Antibody Fv variants against the UPF0342 protein Bsph_0375

The target is the UPF0342 protein Bsph_0375 from Bacilli: MVNIYNDINALEATFRKTPEFEALQAAVEVVKSDEEALNVFKNFRKIQIELQKKQLAGEELLEDELVYAQKASQLVQQNEKISAMLEAEMKLSKVIEEVNRILIKPIQGLYEDIQ

The starting Fv, with heavy and light chains each numbered sequentially: VH: EVQLVESGGGLVQPGGSLRLSCAASGFVSFFYSMNWVRQAPGKGLEWVGEIESSHEGGTTHYAESVKGRFTISRDDSKNSLYLQMNSLKTEDTAVYYCARGRFDLGLIGPPQDKNFPWGQGTTVTVSS VL: DIVMTQTPLSLSVTPGQPASISCKSSQSLDESDGKTRLNWVLQKPGQSPQRLIYEVSNRDSGVPDRFSGSGSGTDFTLKISRVEAEDVGVYYCMQDLEGLTFGQGTKLEIK

Modelled complex:
Amino acid sequence: MVNIYNDINALEATFRKTPEFEALQAAVEVVKSDEEALNVFKNFRKIQIELQKKQLAGEELLEDELVYAQKASQLVQQNEKISAMLEAEMKLSKVIEEVNRILIKPIQGLYEDIQ
Amino acid sequence: EVQLVESGGGLVQPGGSLRLSCAASGFVSFFYSMNWVRQAPGKGLEWVGEIESSHEGGTTHYAESVKGRFTISRDDSKNSLYLQMNSLKTEDTAVYYCARGRFDLGLIGPPQDKNFPWGQGTTVTVSS
Amino acid sequence: DIVMTQTPLSLSVTPGQPASISCKSSQSLDESDGKTRLNWVLQKPGQSPQRLIYEVSNRDSGVPDRFSGSGSGTDFTLKISRVEAEDVGVYYCMQDLEGLTFGQGTKLEIK
Repeated sequence: MVNIYNDINALEATFRKTPEFEALQAAVEVVKSDEEALNVFKNFRKIQIELQKKQLAGEELLEDELVYAQKASQLVQQNEKISAMLEAEMKLSKVIEEVNRILIKPIQGLYEDIQ
Repeated sequence: EVQLVESGGGLVQPGGSLRLSCAASGFVSFFYSMNWVRQAPGKGLEWVGEIESSHEGGTTHYAESVKGRFTISRDDSKNSLYLQMNSLKTEDTAVYYCARGRFDLGLIGPPQDKNFPWGQGTTVTVSS
Repeated sequence: DIVMTQTPLSLSVTPGQPASISCKSSQSLDESDGKTRLNWVLQKPGQSPQRLIYEVSNRDSGVPDRFSGSGSGTDFTLKISRVEAEDVGVYYCMQDLEGLTFGQGTKLEIK
């Protein structure tokens, strides 16, 4: 029986040492240490989750929800600490995407000759 | 309801400039990449360029035919997308559409791709 | 740059007959999330383009089930099982993996 979890644990250890992970970790601590920034970010994250739920359900946003979400995104853009954290998230997201691409590639290869 | 409305088209001489606008409603543009696509009279659709979501830093990408002459920008406080067109040529004559790209949630979840709304277009004519 | 190539460029069909449009991409349209970023877009006369099919085979809301998409890798096909008069227009394949690039278009006409 093949046990892939030893390799997964090794990958996690390496992942935690990447510049991308360390940059996000540092940026999160900067936001956590600023109560105003933290409160703005918490509200923004709540809105992101609500938008995801509505998108998955195929629901349209109400006008007051749009205005509220737009205002929340403006507050995030105006906050240097939050903007830096979101940038770090995006860079880390690309590392995760590359790992996923590598794992998916052999599966896609199994289906290349099937139409 | 989701709507995209382009404006700013018109008649301009070769070498001139125009700025197109795209007013979005029914969604929060901050989370979306946005595109400009054009269609010359009697021709097919041609991608002009893209601006990534503001969440991703708003990086722009352009077709070779417009690189260096066109600039895409966004203003998420106005839910708007812009196309600055400089050094216009007669081959830039087209209907210009804005089109919403992919919804980016970053690390929260995978992008959503349930719809792909287009505007009604604005006409640019580059002629002496 | 990803190049999209459509065949045929023009198609004249008797109502009630099937139609098939082929699209080839210059490189794989597979994304790291396991999805394939191939779309089909229809532009009816005098209208803005509208997407019919996303991720190779998924119909957008309101698209009749006589439209079907298939394919893998770099080869893709749009089929219309029974062409109707309202299907007249130009069909484009479109990739949305890196920017948006379109095939040349296939003009569908009724005989």

All structures and effects on binding described here are computed predictions rather than measurements.

1. The likely effect of heavy Val28 to Trp with light Asp30 to His is that binding gets much weaker. In the starting design, which remains the template (the best design so far), heavy Val28 in CDR-H1 rests on target Ala69 and light Asp30 in CDR-L1 on target Gln108. The variant cannot be placed reliably on the target. An indole may be too bulky for the valine's site, but the two mutations are not separated.

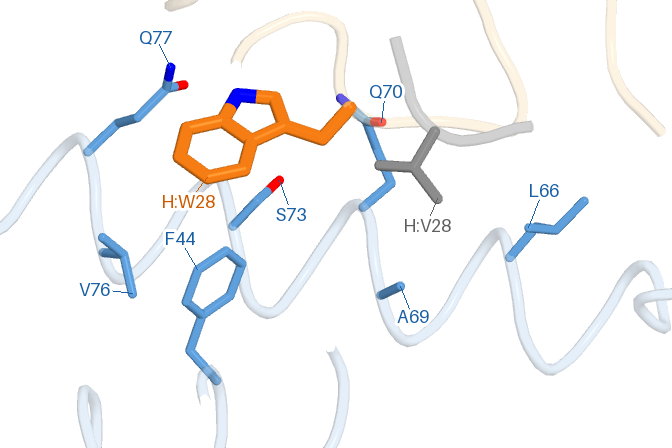
Heavy Val28 to Trp near target Leu66, Ala69, Gln70 and Ser73, with the old side chain gray, the new one orange and target residues blue. Only one of the repeated predictions is pictured each time, with dashes for its possible hydrogen bonds; a bond that most other predictions lack is treated as absent in the text.

2. Heavy Phe31 to Ile with heavy Phe103 to Thr, set against the template, leaves a large predicted advantage with the template. Heavy Phe31 in CDR-H1 lies against target Phe44, Gln48 and Leu51, and heavy Phe103 in CDR-H3 against target Leu51 and Gln55. No dependable binding mode emerges, perhaps because the smaller, branched side chains cannot cover the surface around target Leu51.

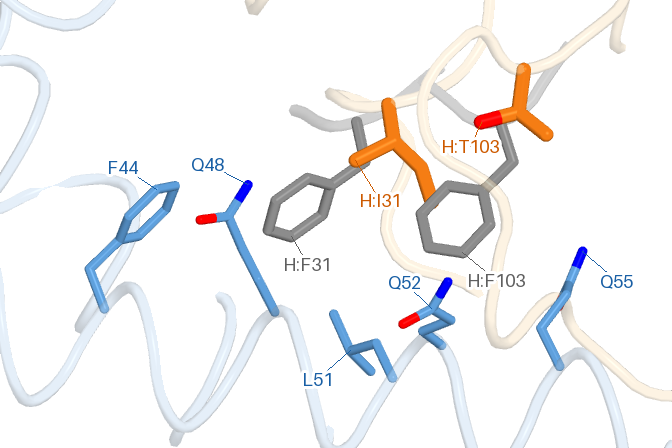
Heavy Phe31 to Ile and Phe103 to Thr, laid onto the template's pose, with target Phe44, Gln48, Leu51 and Gln55.

3. Mutating heavy Ile108 to Trp, light Asp30 to Leu and light Ser32 to Tyr boosts predicted affinity. In CDR-H3, heavy Trp108 keeps the isoleucine's contact with target Arg45 but not with Gln48. Light Leu30 meets target Ile104, a better chemical partner for leucine than for a carboxylate, and makes a backbone hydrogen bond to target Gln108. Light Tyr32 lies along target Glu97 and Asn100, giving up the serine's contact with Arg101 and backbone hydrogen bond to Asn100. No single mutation can be credited, and all three enter the template.

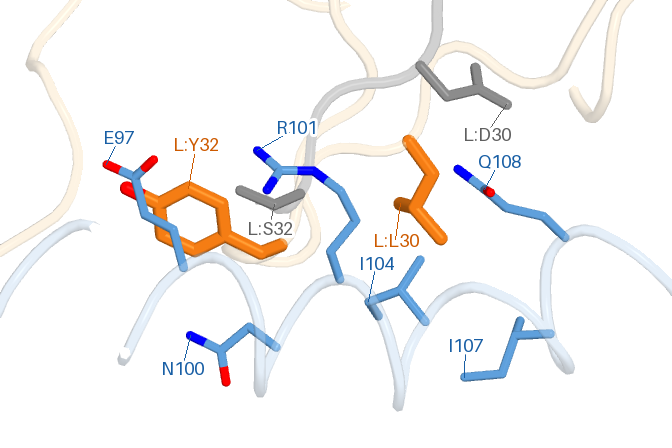
Light Ser32 to Tyr and Asp30 to Leu, with target Glu97, Asn100, Ile104 and Gln108.

4. For heavy Phe27 to Asn with heavy Phe30 to Trp, the computed effect is strongly unfavorable for binding. Within CDR-H1, heavy Phe27 only grazes target Leu66, whereas heavy Phe30 sits among target Phe44, Ser73 and Gln77. The modelled complex is too uncertain to interpret. The larger ring may not fit, or the loop may miss the support of heavy Phe27.

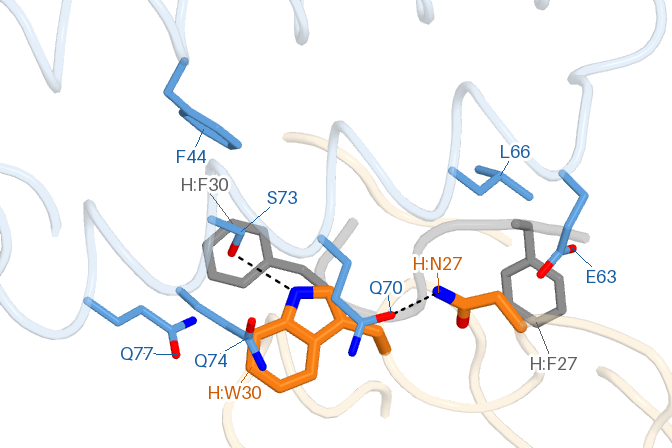
Heavy Phe30 to Trp and Phe27 to Asn, with target Phe44, Leu66, Ser73 and Gln77.

5. With heavy Phe27 to Leu, heavy Phe103 to Ser and light Ser28 to Pro, binding is expected to get much weaker. In the template, heavy Phe103 spans target Leu51, Gln52 and Gln55, light Ser28 touches target Gln108, and heavy Phe27 is peripheral. The variant has no well-defined placement. Losing the CDR-H3 ring is a plausible cause, though proline could also distort CDR-L1.

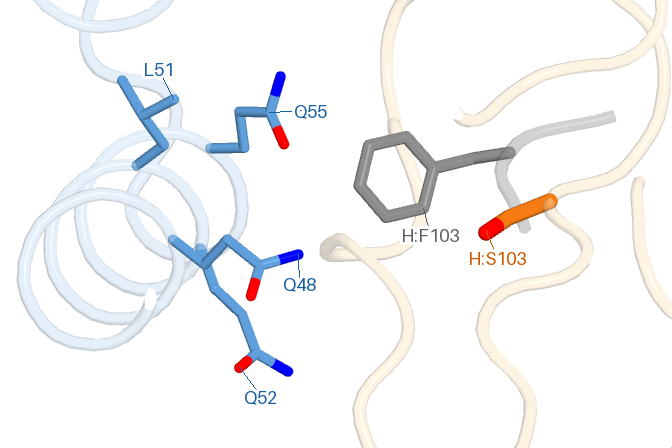
Heavy Phe103 to Ser, with target Gln48, Leu51, Gln52 and Gln55.

6. Comparing heavy Gly26 to Thr, heavy Trp108 to Asn and light Tyr32 to Trp with the template gives the template a large advantage in predicted binding. Heavy Gly26 skims target Leu61 and Leu66, heavy Trp108 leans on target Arg45, and light Tyr32 covers target Glu97 and Asn100. Without a trustworthy model of the variant, lost glycine flexibility, lost aromatic surface and added CDR-L1 bulk all remain possible explanations.

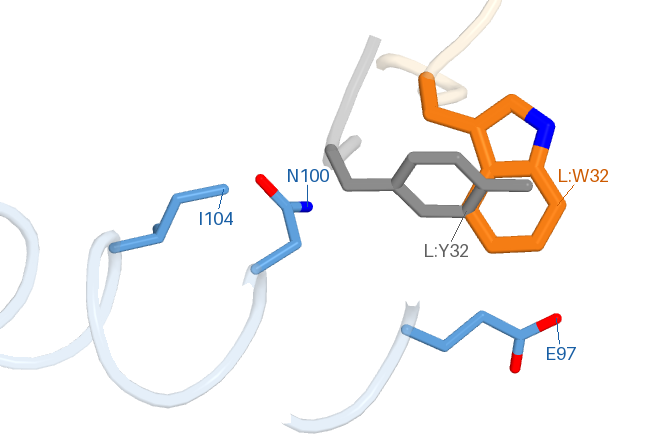
Light Tyr32 to Trp, with target Glu97, Asn100 and Ile104.

7. The heavy mutations Ser29 to Phe, Glu56 to Arg and Phe103 to Gln together spare predicted affinity. Heavy position 29 makes no lasting contact in either form. In CDR-H2, heavy Glu56 hardly reaches the target, whereas the arginine contacts target Met90 and forms a salt bridge with target Glu97. Heavy Gln103 exchanges the ring's packing for a hydrogen bond to target Gln55. The polar gains may offset the lost packing, and the template is unchanged.

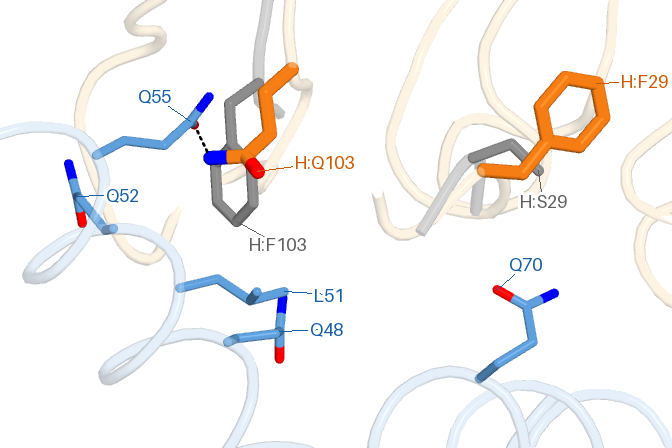
Heavy Phe103 to Gln and Ser29 to Phe, with target Leu51, Gln52, Gln55 and Gln70.

8. For heavy His55 to Leu, the predicted effect is favorable for binding. This CDR-H2 side chain switches its contact from target Phe44 to target Leu86, and elsewhere light Tyr32 gains a hydrogen bond to target Glu97. An aliphatic residue probably suits this nonpolar patch better than a polar imidazole does. The mutation joins the template.

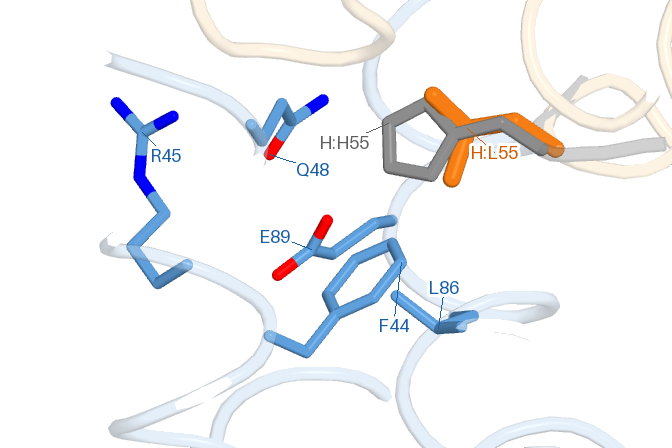
Heavy His55 to Leu, with target Phe44, Arg45, Leu86 and Glu89.

9. The likely effect of returning light Tyr32 to Ser is that binding gets neither stronger nor weaker. Serine still touches target Asn100, but loses the hydrogen bond to target Glu97 and the packing against Glu97 and Arg101. A close approach of like charges between heavy Glu56 and target Glu97 also disappears, which may compensate. Tyrosine seems dispensable in this background, although the template keeps it.

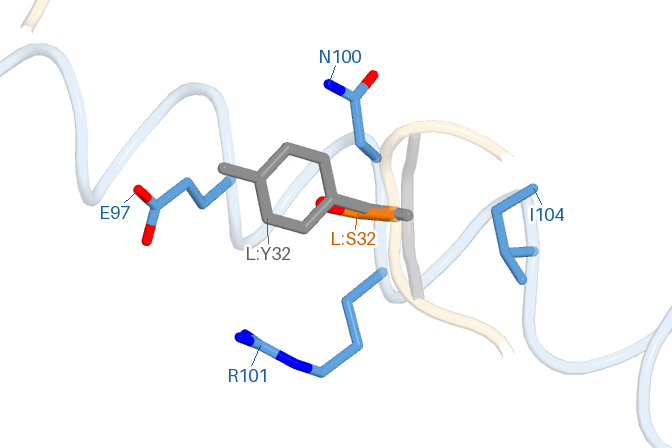
Light Tyr32 to Ser, with target Glu97, Asn100 and Arg101.

10. When heavy Phe103 to Pro, heavy Leu107 to Met and light Tyr32 to Glu are weighed against the template, predicted binding heavily favors the template. Heavy Pro103 scarcely reaches target Gln55, and heavy Met107 keeps target Glu89 and Ser93 but loses Leu92. Light Glu32 makes a backbone hydrogen bond to target Asn100 but places a negative charge beside target Glu97. The Fv shifts, plausibly through both poorer CDR-H3 packing and repulsion.

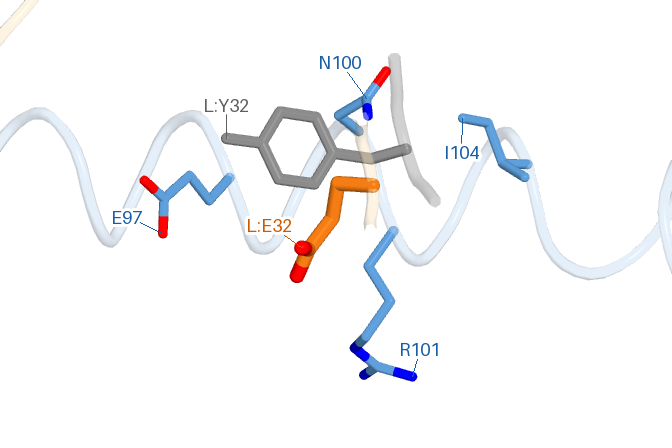
Light Tyr32 to Glu, with target Glu97, Asn100 and Arg101.

11. Mutating heavy Gln112 to Val and light Glu31 to Asp boosts modelled affinity. In CDR-H3, heavy Val112 contacts target Gln55 as well as Leu56, the glutamine's partner, and nearby heavy Lys114 settles against target Ala57 and Gly58. Light position 31 stays at the fringe of target Ile104 and Gln108. The new contacts suggest a closer fit of CDR-H3, but neither mutation is tested alone. Both pass into the template.

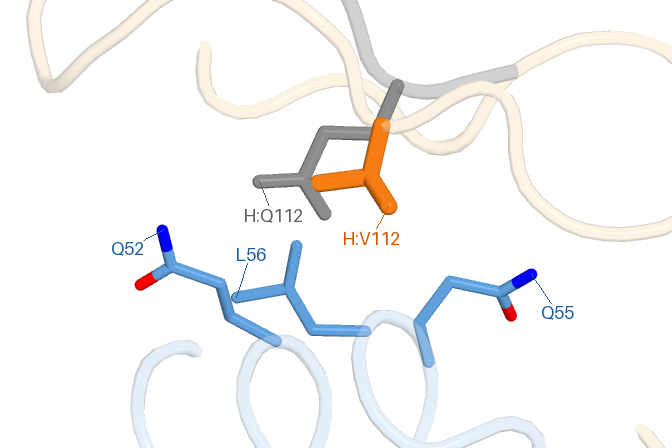
Heavy Gln112 to Val, with target Gln52, Gln55 and Leu56.

12. For heavy Val28 to Tyr, the computed effect is strongly unfavorable for binding. Tyrosine keeps the valine's contacts with target Ala69 and Gln70, adds target Leu51, Leu66 and Ser73, and hydrogen-bonds to that serine. However, heavy Phe30 loses target Gln77 and heavy Leu105 loses target Gln48. The richer local contacts do not explain the result, but the ring's bulk may unseat other parts of the interface, which would also fit the tryptophan in design 1.

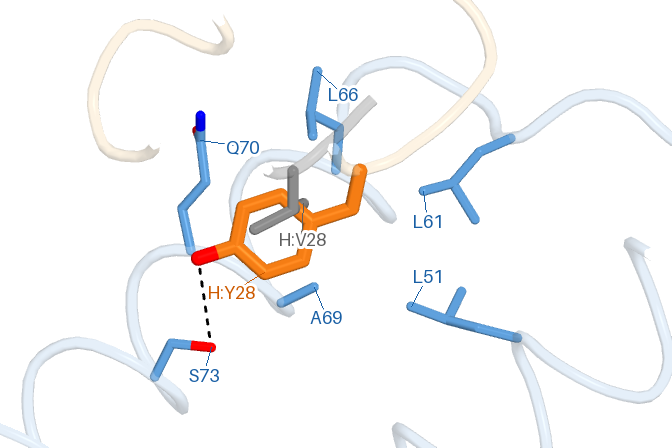
Heavy Val28 to Tyr, with target Leu51, Leu66, Ala69, Gln70 and Ser73.

13. With heavy Trp108 to Tyr, binding is expected to get neither stronger nor weaker. Both rings lie against target Arg45 and hydrogen-bond to target Glu89, and tyrosine also rests against that glutamate. Either aromatic hydrogen-bond donor appears to serve between these charged residues. The template retains tryptophan.

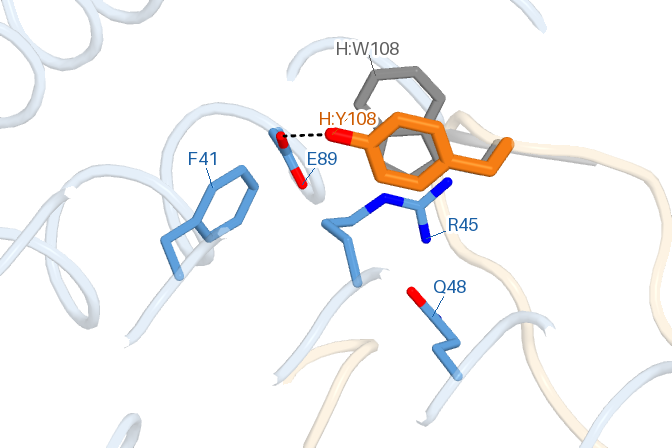
Heavy Trp108 to Tyr, with target Phe41, Arg45, Gln48 and Glu89.

14. Heavy Val112 to Ile versus the template is a tie in predicted binding. Isoleucine preserves the contacts with target Gln55 and Leu56 and extends to target Gln52, while heavy Leu105 loses target Gln48. The site seems to accept either branched hydrophobic residue, and valine stays.

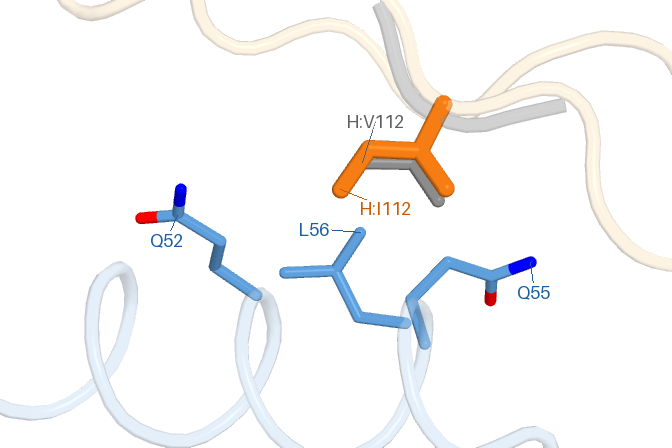
Heavy Val112 to Ile, with target Gln52, Gln55 and Leu56.

15. The heavy Phe27 to Trp mutation compromises predicted affinity. Phenylalanine brushes target Leu66, and the larger ring adds only a glancing contact with target Leu61. Meanwhile heavy Lys114 parts from target Ala57 and Gly58, so the cost may arise indirectly, through the seating of CDR-H3.

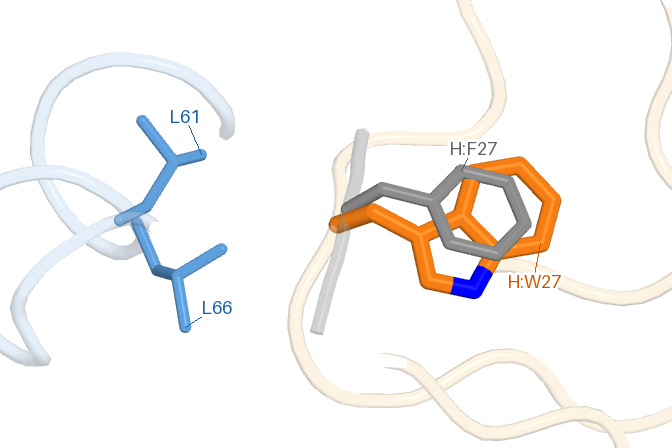
Heavy Phe27 to Trp, with target Leu61 and Leu66.

16. For heavy Lys114 to Tyr, the modelled effect is unfavorable for binding. Lysine makes a backbone hydrogen bond to target Gln55 and lies over target Ala57 and Gly58, where a helix ends. Tyrosine contacts target Gln55 and Gly58 and hydrogen-bonds to the glycine's backbone, but loses the original bond and the alanine contact. Heavy Val112 also trades target Gln55 for Gln52, suggesting that the ring disturbs the loop's fit.

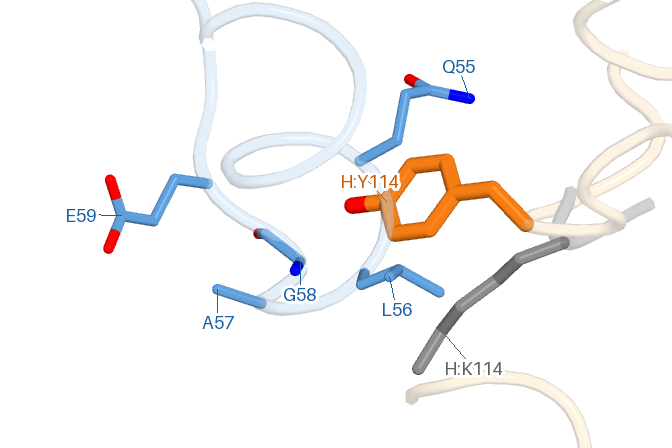
Heavy Lys114 to Tyr, with target Gln55, Leu56, Ala57 and Gly58.

17. The predicted effect of heavy Tyr32 to Asn, heavy Phe103 to Asn and light Leu30 to Thr is that binding gets much weaker. Heavy Tyr32 in CDR-H1 both rests on and hydrogen-bonds to target Gln55, whereas its replacement makes no stable contact. Heavy Asn103 hydrogen-bonds to target Gln55 but lacks the ring's packing, and light Thr30 loses target Ile104. The Fv moves, and the salt bridge from heavy Glu52 to target Lys94 breaks. The small polar residues probably give up too much contact surface together.

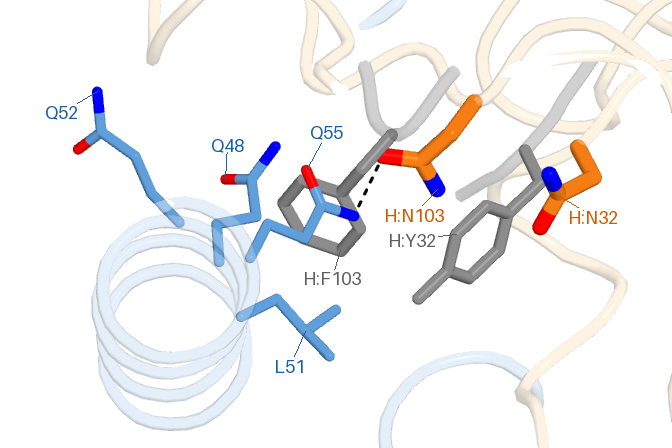
Heavy Phe103 to Asn and heavy Tyr32 to Asn, with target Leu51, Gln52 and Gln55.

The best overall is design 11, predicted to bind far better than the start. It carries heavy His55 to Leu, Ile108 to Trp and Gln112 to Val, with light Asp30 to Leu, Glu31 to Asp and Ser32 to Tyr.

Its sequence is: VH: EVQLVESGGGLVQPGGSLRLSCAASGFVSFFYSMNWVRQAPGKGLEWVGEIESSLEGGTTHYAESVKGRFTISRDDSKNSLYLQMNSLKTEDTAVYYCARGRFDLGLWGPPVDKNFPWGQGTTVTVSS VL: DIVMTQTPLSLSVTPGQPASISCKSSQSLLDYDGKTRLNWVLQKPGQSPQRLIYEVSNRDSGVPDRFSGSGSGTDFTLKISRVEAEDVGVYYCMQDLEGLTFGQGTKLEIK

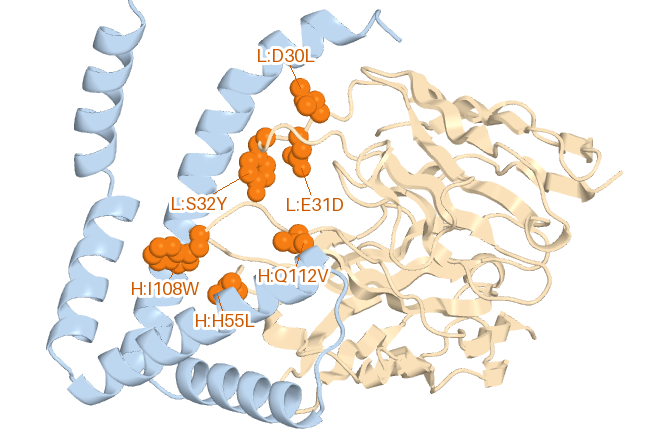
The whole final complex, with the target pale blue, the binder pale orange and side chains that differ from the start as orange spheres.

The predictions favor aromatic and aliphatic side chains fitted along the target's helices. Heavy Phe30, Phe31, Tyr32 and Phe103 cover the surface around target Phe44, Leu51 and Gln55, with heavy Leu105 against target Gln48 and Gln52 and heavy Leu107 against target Glu89, Leu92 and Ser93. Leucine at heavy 55, facing target Leu86, is the one gain traced to a single mutation. The best models also have Trp or Tyr at heavy 108 between target Arg45 and Glu89, Val or Ile at heavy 112 against target Leu56, and Leu at light 30 against target Ile104. Light 32 accepts Tyr or Ser.

The predictions disfavor larger rings in place of heavy Phe27, Val28 or Lys114, even where these add contacts. Replacing heavy Phe103 is risky, though it is tested only in combination: Thr, Ser, Pro and Asn all accompany large losses, while Gln breaks even in a design that also gains a salt bridge to target Glu97. On similarly indirect evidence, an acidic residue at light 32, beside that same glutamate, is best avoided.